Interviewer: What is the target, and where is its site?

Designer: It is a TonB-dependent receptor from Alphaproteobacteria, possibly just one domain. The site spans strands and neighbouring loops.

Interviewer: The target sequence is: MRASSTDPLSQFTVDVVFFSGTEQFATETYQVSATTWYMAEQQALHMSVGSAYDNSRIPDLSRTANVRAA

The starting 80-residue minibinder is: SAKEILEKAIDEIWAKVIKIFKKLGKKGLEALKAFQEIAKVLNELEALKDMPISEKEAKEMIKKAEKRVEEIIKRFIKQQ

Backbone model:
Amino acid sequence: MRASSTDPLSQFTVDVVFFSGTEQFATETYQVSATTWYMAEQQALHMSVGSAYDNSRIPDLSRTANVRAA
Amino acid sequence: SAKEILEKAIDEIWAKVIKIFKKLGKKGLEALKAFQEIAKVLNELEALKDMPISEKEAKEMIKKAEKRVEEIIKRFIKQQ
């Protein structure tokens, strides 16, 4: 348990888009509890490390996180 | 060597899979499940790199993996 934040938590739906080079090949969606949209995106990126799409055989792998408007 | 043949084939199959996923632009749980099934097949090839098999056996196992991956992709496309 971390006692590092007193701000209220909000629920975010975050899309993590995976790229090989400049083209996306996959999107994975996360439900994230965080204080701000920026923290929700950072948390989703962290969670995406355990994704099947995070595969060492994929050339030039990168990702971006985007909180959904809804 | 068998190991070298497997290394090259695994990379080539992954490159083909990624190219297909780029073209399809599919999202959601169905796409993730298909990708996971493909990864399982190719992890079996990864494991063979450490086994005492011939180059002929490696080529046969690669053919089987390619066929299985193709079947997964065809099923995934049909579900869309």
């Amino acid at each position: 348990m971390r006692a590092s934040s007193t701000d209220p938590l909000s629920q975010f739906t975050v899309d993590v888009v995976f790229f090989s080079g400049t083209e996306q090949f996959a999107t994975e969606t996360y439900q994230v509890s965080a204080t701000t949209w920026y923290m929700a995106e950072q948390q989703a990126l962290h969670m995406s490390v355990g994704s099947a799409y995070d595969n060492s055989r994929i050339p030039d792998l990168s990702r971006t996180a985007n909180v959904r408007a809804a | 060597s068998a190991k070298e043949i497997l290394e090259k084939a695994i990379d080539e199959i992954w490159a083909k899979v990624i190219k297909i996923f780029k073209k399809l632009g599919k999202k959601g749980l169905e796409a993730l499940k298909a990708f996971q099934e493909i990864a399982k097949v190719l992890n079996e090839l990864e494991a063979l790199k450490d086994m005492p098999i011939s180059e002929k056996e490696a080529k046969e196992m690669i053919k089987k993996a390619e066929k299985r991956v193709e079947e997964i992709i065809k099923r995934f496309i049909k579900q869309q």

How are edits judged?

Designer: Each design is compared with the best so far, the reference. All structures and outcomes come from computational prediction, not measurement.

Interviewer: What about changing the binder's isoleucine 10 to valine and lysine 27 to asparagine?

Designer: The modelled interface deteriorates sharply. In the reference, these first-helix residues rest against target Arg57 and Thr27, respectively. Shorter side chains may fail to reach them, but the design has no reliable placement to inspect.

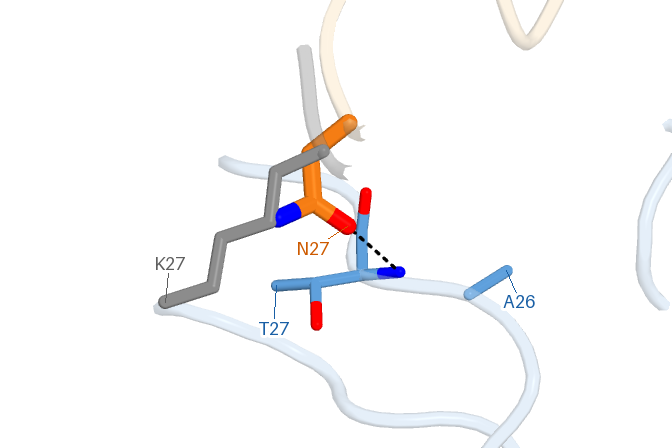
Lysine 27 to asparagine beside target Ala26 and Thr27, with the old side chain gray, the new orange and target residues blue. Throughout, dashed lines are the polar contacts of just the one model drawn; the text goes by what most predictions agree on, which may be fewer bonds.

Interviewer: And isoleucine 18 to tyrosine with leucine 32 to tyrosine?

Designer: That pair is predicted to be very harmful. Binder Ile18 normally touches target Phe25 and Ile58, while Leu32, on the second helix, meets target Tyr53. No dependable binding arrangement remains, perhaps because one or both rings crowd these hydrophobic contacts.

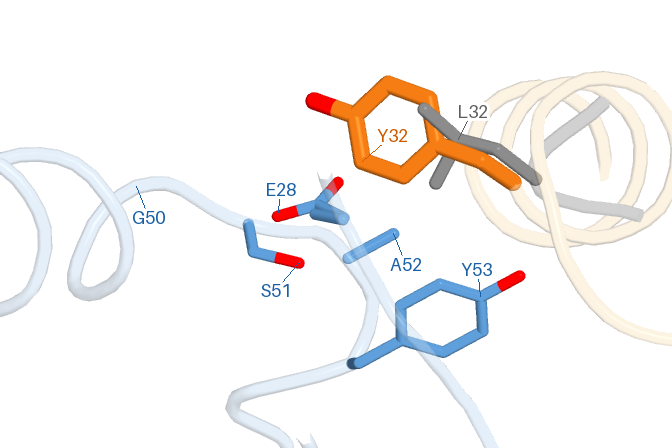
Leucine 32 to tyrosine near target Glu28, Ala52 and Tyr53.

Interviewer: Isoleucine 20 to threonine, with glycine 25 to tyrosine?

Designer: This design outperforms the start in silico and becomes the reference. Neither first-helix position had a steady target contact, and Thr20 still has none. Binder Tyr25, however, lies across target Gln24, Phe25 and Ala26 and hydrogen-bonds to Thr27. Covering that strand plausibly helps, although the edits arrive together.

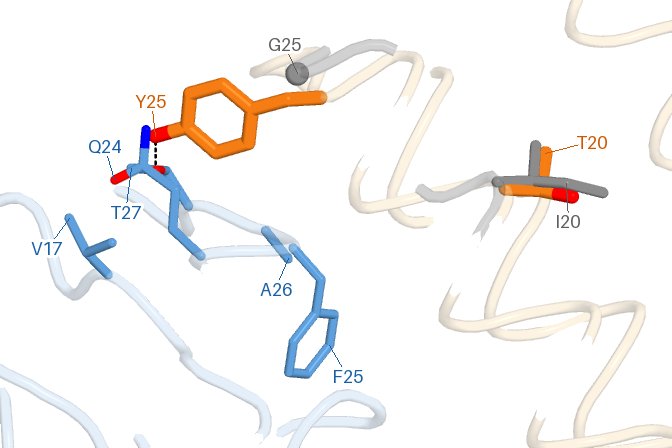
Glycine 25 to tyrosine and isoleucine 20 to threonine, with target Gln24 through Thr27.

Interviewer: How about lysine 22 to serine and glutamate 46 to arginine?

Designer: It underperforms badly in silico, with no trustworthy placement. Binder Lys22 had hydrogen-bonded to the target's Ser20 backbone and paired with its Glu23, while binder Glu46 paired with target Arg57. Serine probably cannot reach, and arginine would bring like charges together.

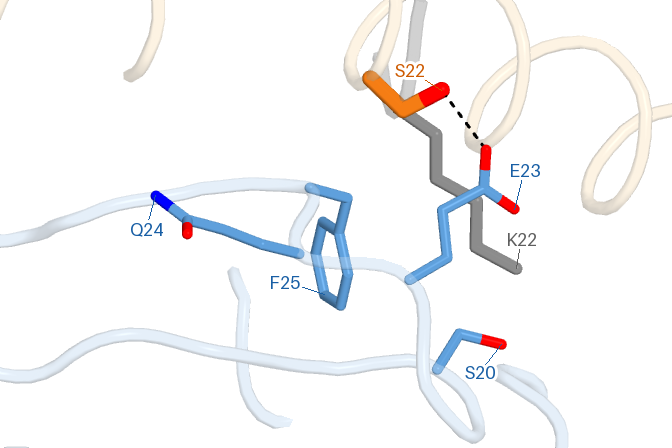
Lysine 22 to serine near target Ser20, Glu23 and Phe25.

Interviewer: Tryptophan 14 to aspartate, alone?

Designer: The edit is predicted to be severely harmful. The first-helix tryptophan lies against target loop residues Asn55 and Arg57. With aspartate the binder's position becomes uncertain, suggesting that a negative charge cannot replace the broad ring, even beside arginine.

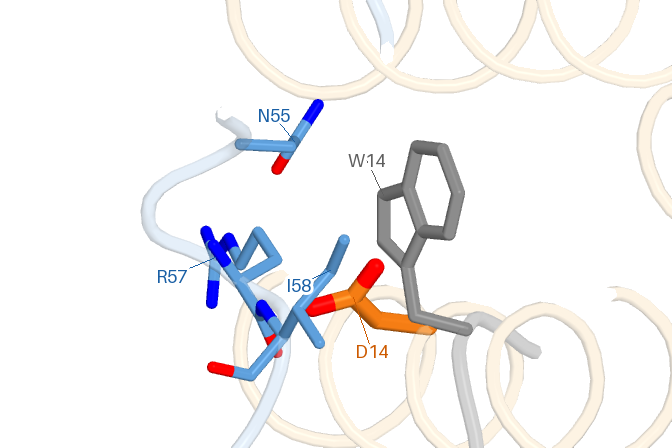
Tryptophan 14 to aspartate, overlaid on the reference pose, with target Asn55, Arg57 and Ile58.

Interviewer: What follows from lysine 27 to histidine and leucine 32 to valine?

Designer: The modelled interface deteriorates. Binder Val32 keeps leucine's contacts, and His27 gains hydrogen bonds to target Thr27. But binder Tyr25 loses its own bond to that threonine and part of its strand packing, so histidine may be competing with it.

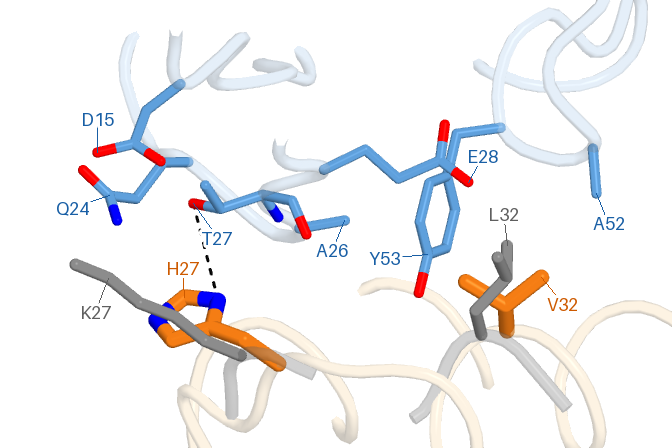
Leucine 32 to valine and lysine 27 to histidine, with target Thr27, Glu28 and Tyr53.

Interviewer: Isoleucine 10 to leucine, plus glutamine 36 to glutamate?

Designer: Together they are predicted to be helpful, and both carry forward. Binder Leu10 still leans on target Arg57, while position 36 now only grazes target Ala52. Elsewhere, binder Trp14, Tyr25 and Lys26 gain interactions with target Ile58, Gln24 and Glu23, respectively, as some other packing disappears. A subtle repositioning may explain the gain.

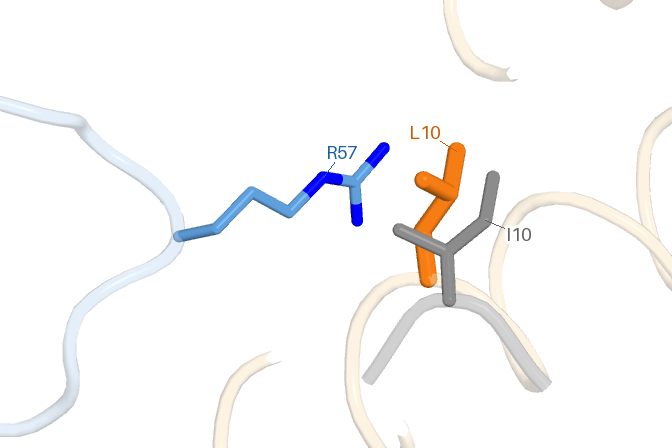
Isoleucine 10 to leucine beside target Arg57.

Interviewer: What does glutamate 7 to glutamine do?

Designer: The modelled interface deteriorates greatly, leaving no convincing placement. Glu7, on the binder's first helix, had formed a salt bridge with target Arg57. Glutamine is similar in size but neutral, so the charge appears important at this side-chain length.

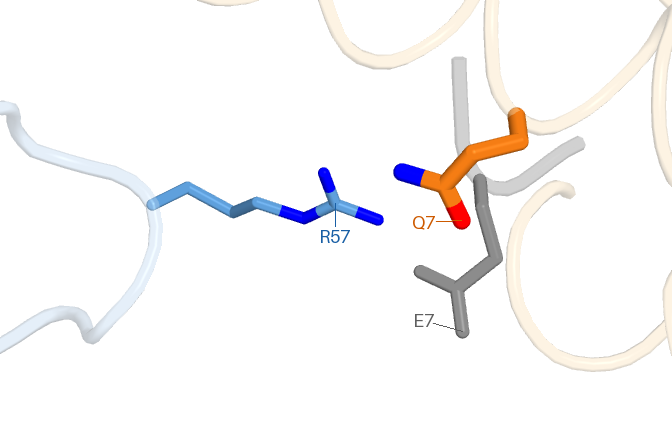
Glutamate 7 to glutamine beside target Arg57.

Interviewer: And tyrosine 25 to arginine?

Designer: That underperforms the reference in silico. Tyrosine covered the strand and hydrogen-bonded to target Gln24 and Thr27, whereas arginine hardly reaches Gln24. The salt bridges to target Glu23 also vanish. A rigid ring may steady this region better than a flexible chain.

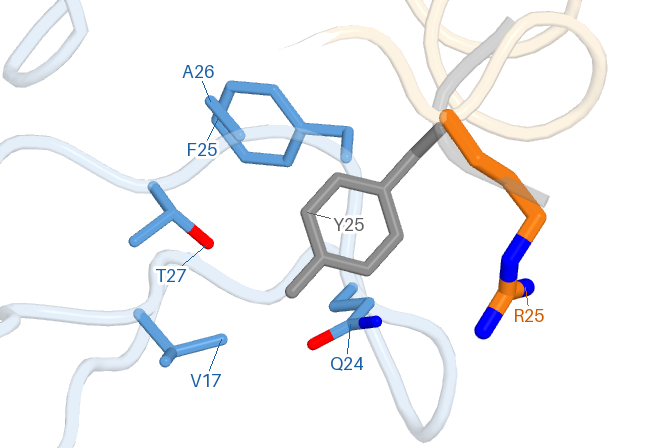
Tyrosine 25 to arginine along target Gln24 through Thr27.

Interviewer: Glutamate 7 to asparagine, together with leucine 32 to lysine?

Designer: The modelled interface improves, giving a new reference. Binder Asn7 replaces the salt bridge to target Arg57 with hydrogen bonds, one involving backbone; the shorter amide may fit where glutamine does not. Binder Lys32 loses a backbone hydrogen bond to target Tyr53 but still lies against it, and pairs with target Glu28. Either edit could supply the gain.

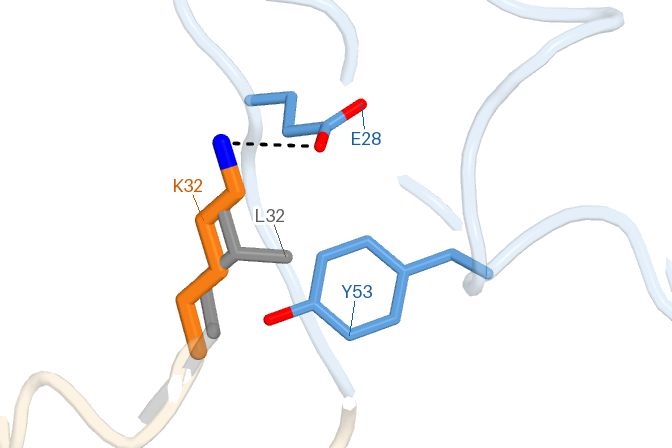
Leucine 32 to lysine with target Glu28 and Tyr53.

Interviewer: How does tryptophan 14 to glutamine fare?

Designer: It is predicted to be harmful. Glutamine still touches target Arg57 and Ile58 but loses Asn55. As with aspartate, a smaller polar side chain seems a poor substitute for tryptophan's flat surface.

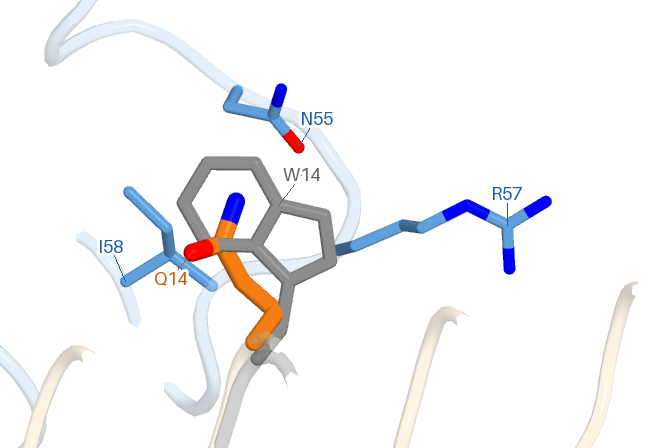
Tryptophan 14 to glutamine near target Asn55, Arg57 and Ile58.

Interviewer: What about methionine 61 to glutamate?

Designer: This design outperforms the reference in silico and replaces it. Position 61 sits on the binder's third helix, and neither side chain steadily touches the target, so contacts do not explain the result.

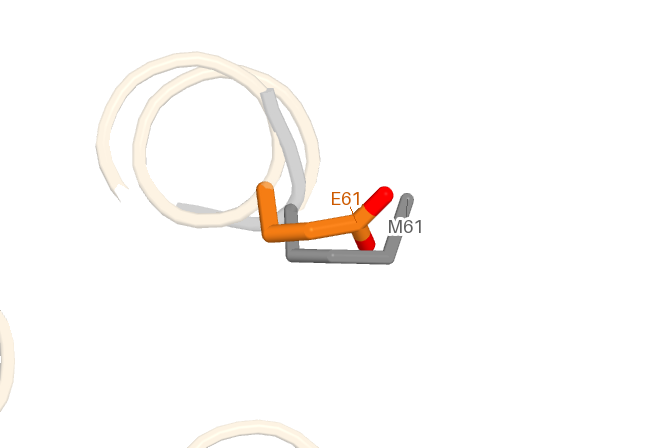
Methionine 61 to glutamate, with no target residue close enough to draw.

Interviewer: Asparagine 7 to glutamine, with isoleucine 18 to tyrosine?

Designer: The design underperforms by a wide margin in silico and cannot be placed reliably. Glutamine may disrupt the hydrogen bonds to target Arg57, and tyrosine may crowd target Phe25 and Ile58. Both residues also appear in earlier designs with large predicted losses.

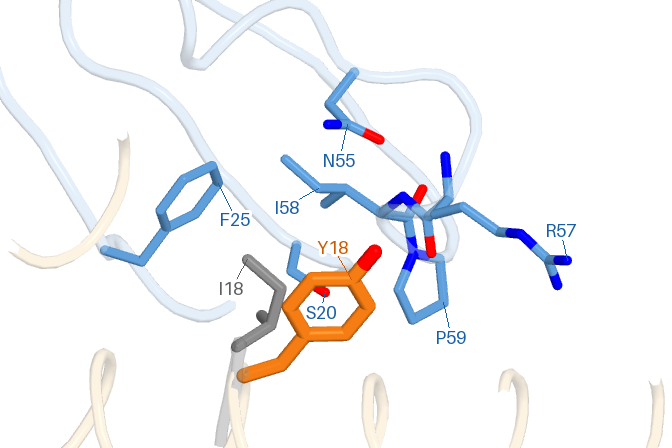
Isoleucine 18 to tyrosine near target Phe25, Ile58 and Pro59.

Interviewer: And tyrosine 25 to arginine alongside phenylalanine 35 to isoleucine?

Designer: The combination is predicted to be highly harmful. Here arginine retains tyrosine's strand contacts. On the binder's second helix, Phe35 had spanned target Phe25, Ala52 and Tyr53, but isoleucine reaches only Tyr53. Losing that link between strand and loop may add to arginine's cost.

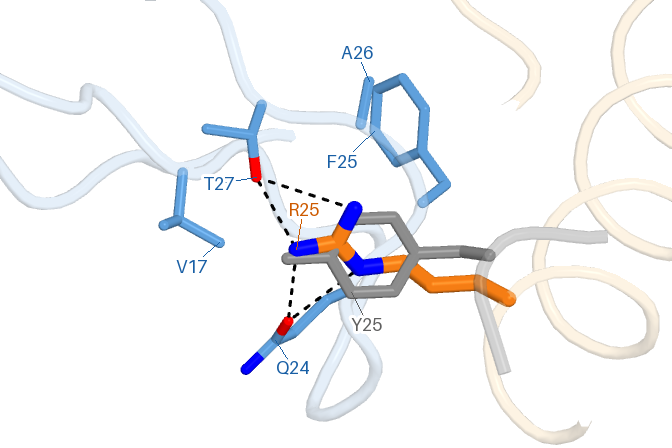
Tyrosine 25 to arginine with target Gln24, Phe25, Ala26 and Thr27.

Interviewer: Leucine 10 to lysine and lysine 22 to valine?

Designer: With these, the modelled interface deteriorates. Binder Lys10 still touches target Arg57 but puts a positive charge beside it. Binder Val22 sits against target Glu23 and Phe25, yet gives up the salt bridge and the bond to target Ser20. Both changes plausibly contribute.

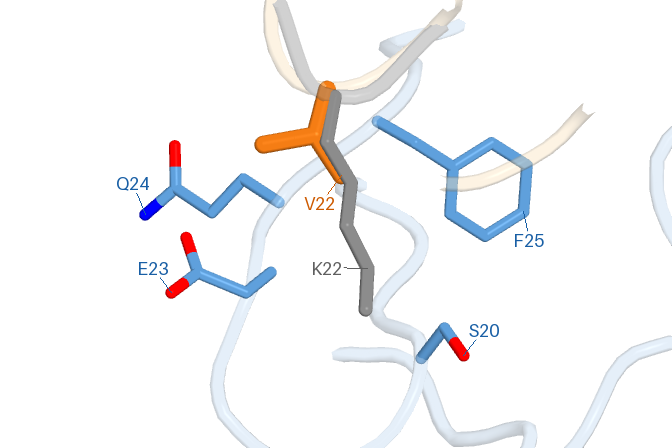
Lysine 22 to valine near target Ser20, Glu23 and Phe25.

Interviewer: What happens with asparagine 7 to lysine and tyrosine 25 to arginine?

Designer: In silico, the design underperforms. Binder Arg25 preserves the strand contacts, but Lys7 loses asparagine's hydrogen bonds and scarcely meets target Arg57, possibly through repulsion. Arginine alone was already unfavorable, so lysine need not explain everything.

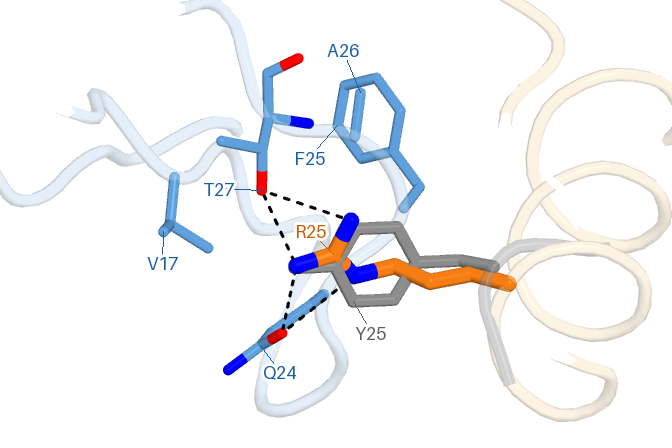
Tyrosine 25 to arginine beside target Val17 and Gln24 through Thr27.

Interviewer: Isoleucine 18 to methionine, with phenylalanine 21 to leucine?

Designer: The pair is predicted to be harmful. Binder Met18 keeps contact with target Phe25 and Ile58, and Leu21 meets that phenylalanine more fully than Phe21 did. However, binder Phe35 loses target Phe25, Trp14 loses target Ile58, and Asn7 loses its backbone bond. Repacking may unsettle these neighbours, despite gains elsewhere.

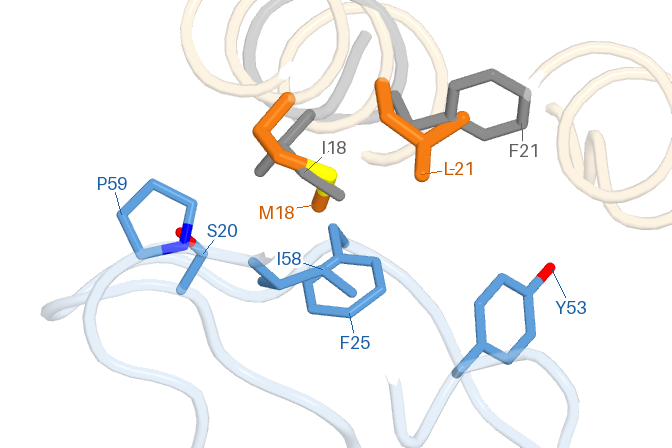
Isoleucine 18 to methionine and phenylalanine 21 to leucine, with target Phe25, Tyr53 and Ile58.

Interviewer: Which design is best overall?

Designer: The one carrying Asn7, Leu10, Thr20, Tyr25, Lys32, Glu36 and Glu61. It far outperforms the start in silico, with a confidently predicted interface, though real binding is unknown.

Its sequence is: SAKEILNKALDEIWAKVIKTFKKLYKKGLEAKKAFEEIAKVLNELEALKDMPISEKEAKEEIKKAEKRVEEIIKRFIKQQ

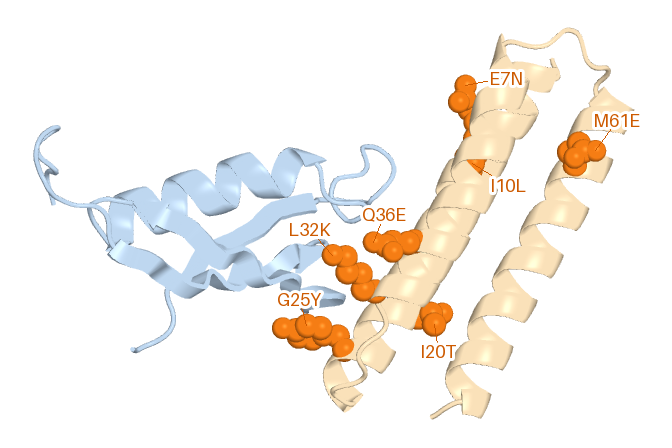
The final complex, target pale blue and binder pale orange, with side chains that differ from the start as orange spheres.

Interviewer: So what does this target want from a binder?

Designer: Around target Arg57, the predictions favor hydrogen bonds from binder Asn7, packing from Leu10 and the broad Trp14 ring, and salt bridges from Asp11 and Glu46. Along the strands, they favor the binder's aromatic, hydrogen-bonding Tyr25, with Lys22 and Lys26 facing target Glu23 and Lys32 facing target Glu28. Between strand and loops, the binder's compact Ile18 and aromatic Phe35 provide hydrophobic contact.

They disfavor smaller polar residues at binder position 14, glutamine at 7 and arginine at 25. Less certainly, because those edits come in pairs, they discourage tyrosine at 18, shortening 22 or 35, and adding positive charge near target Arg57.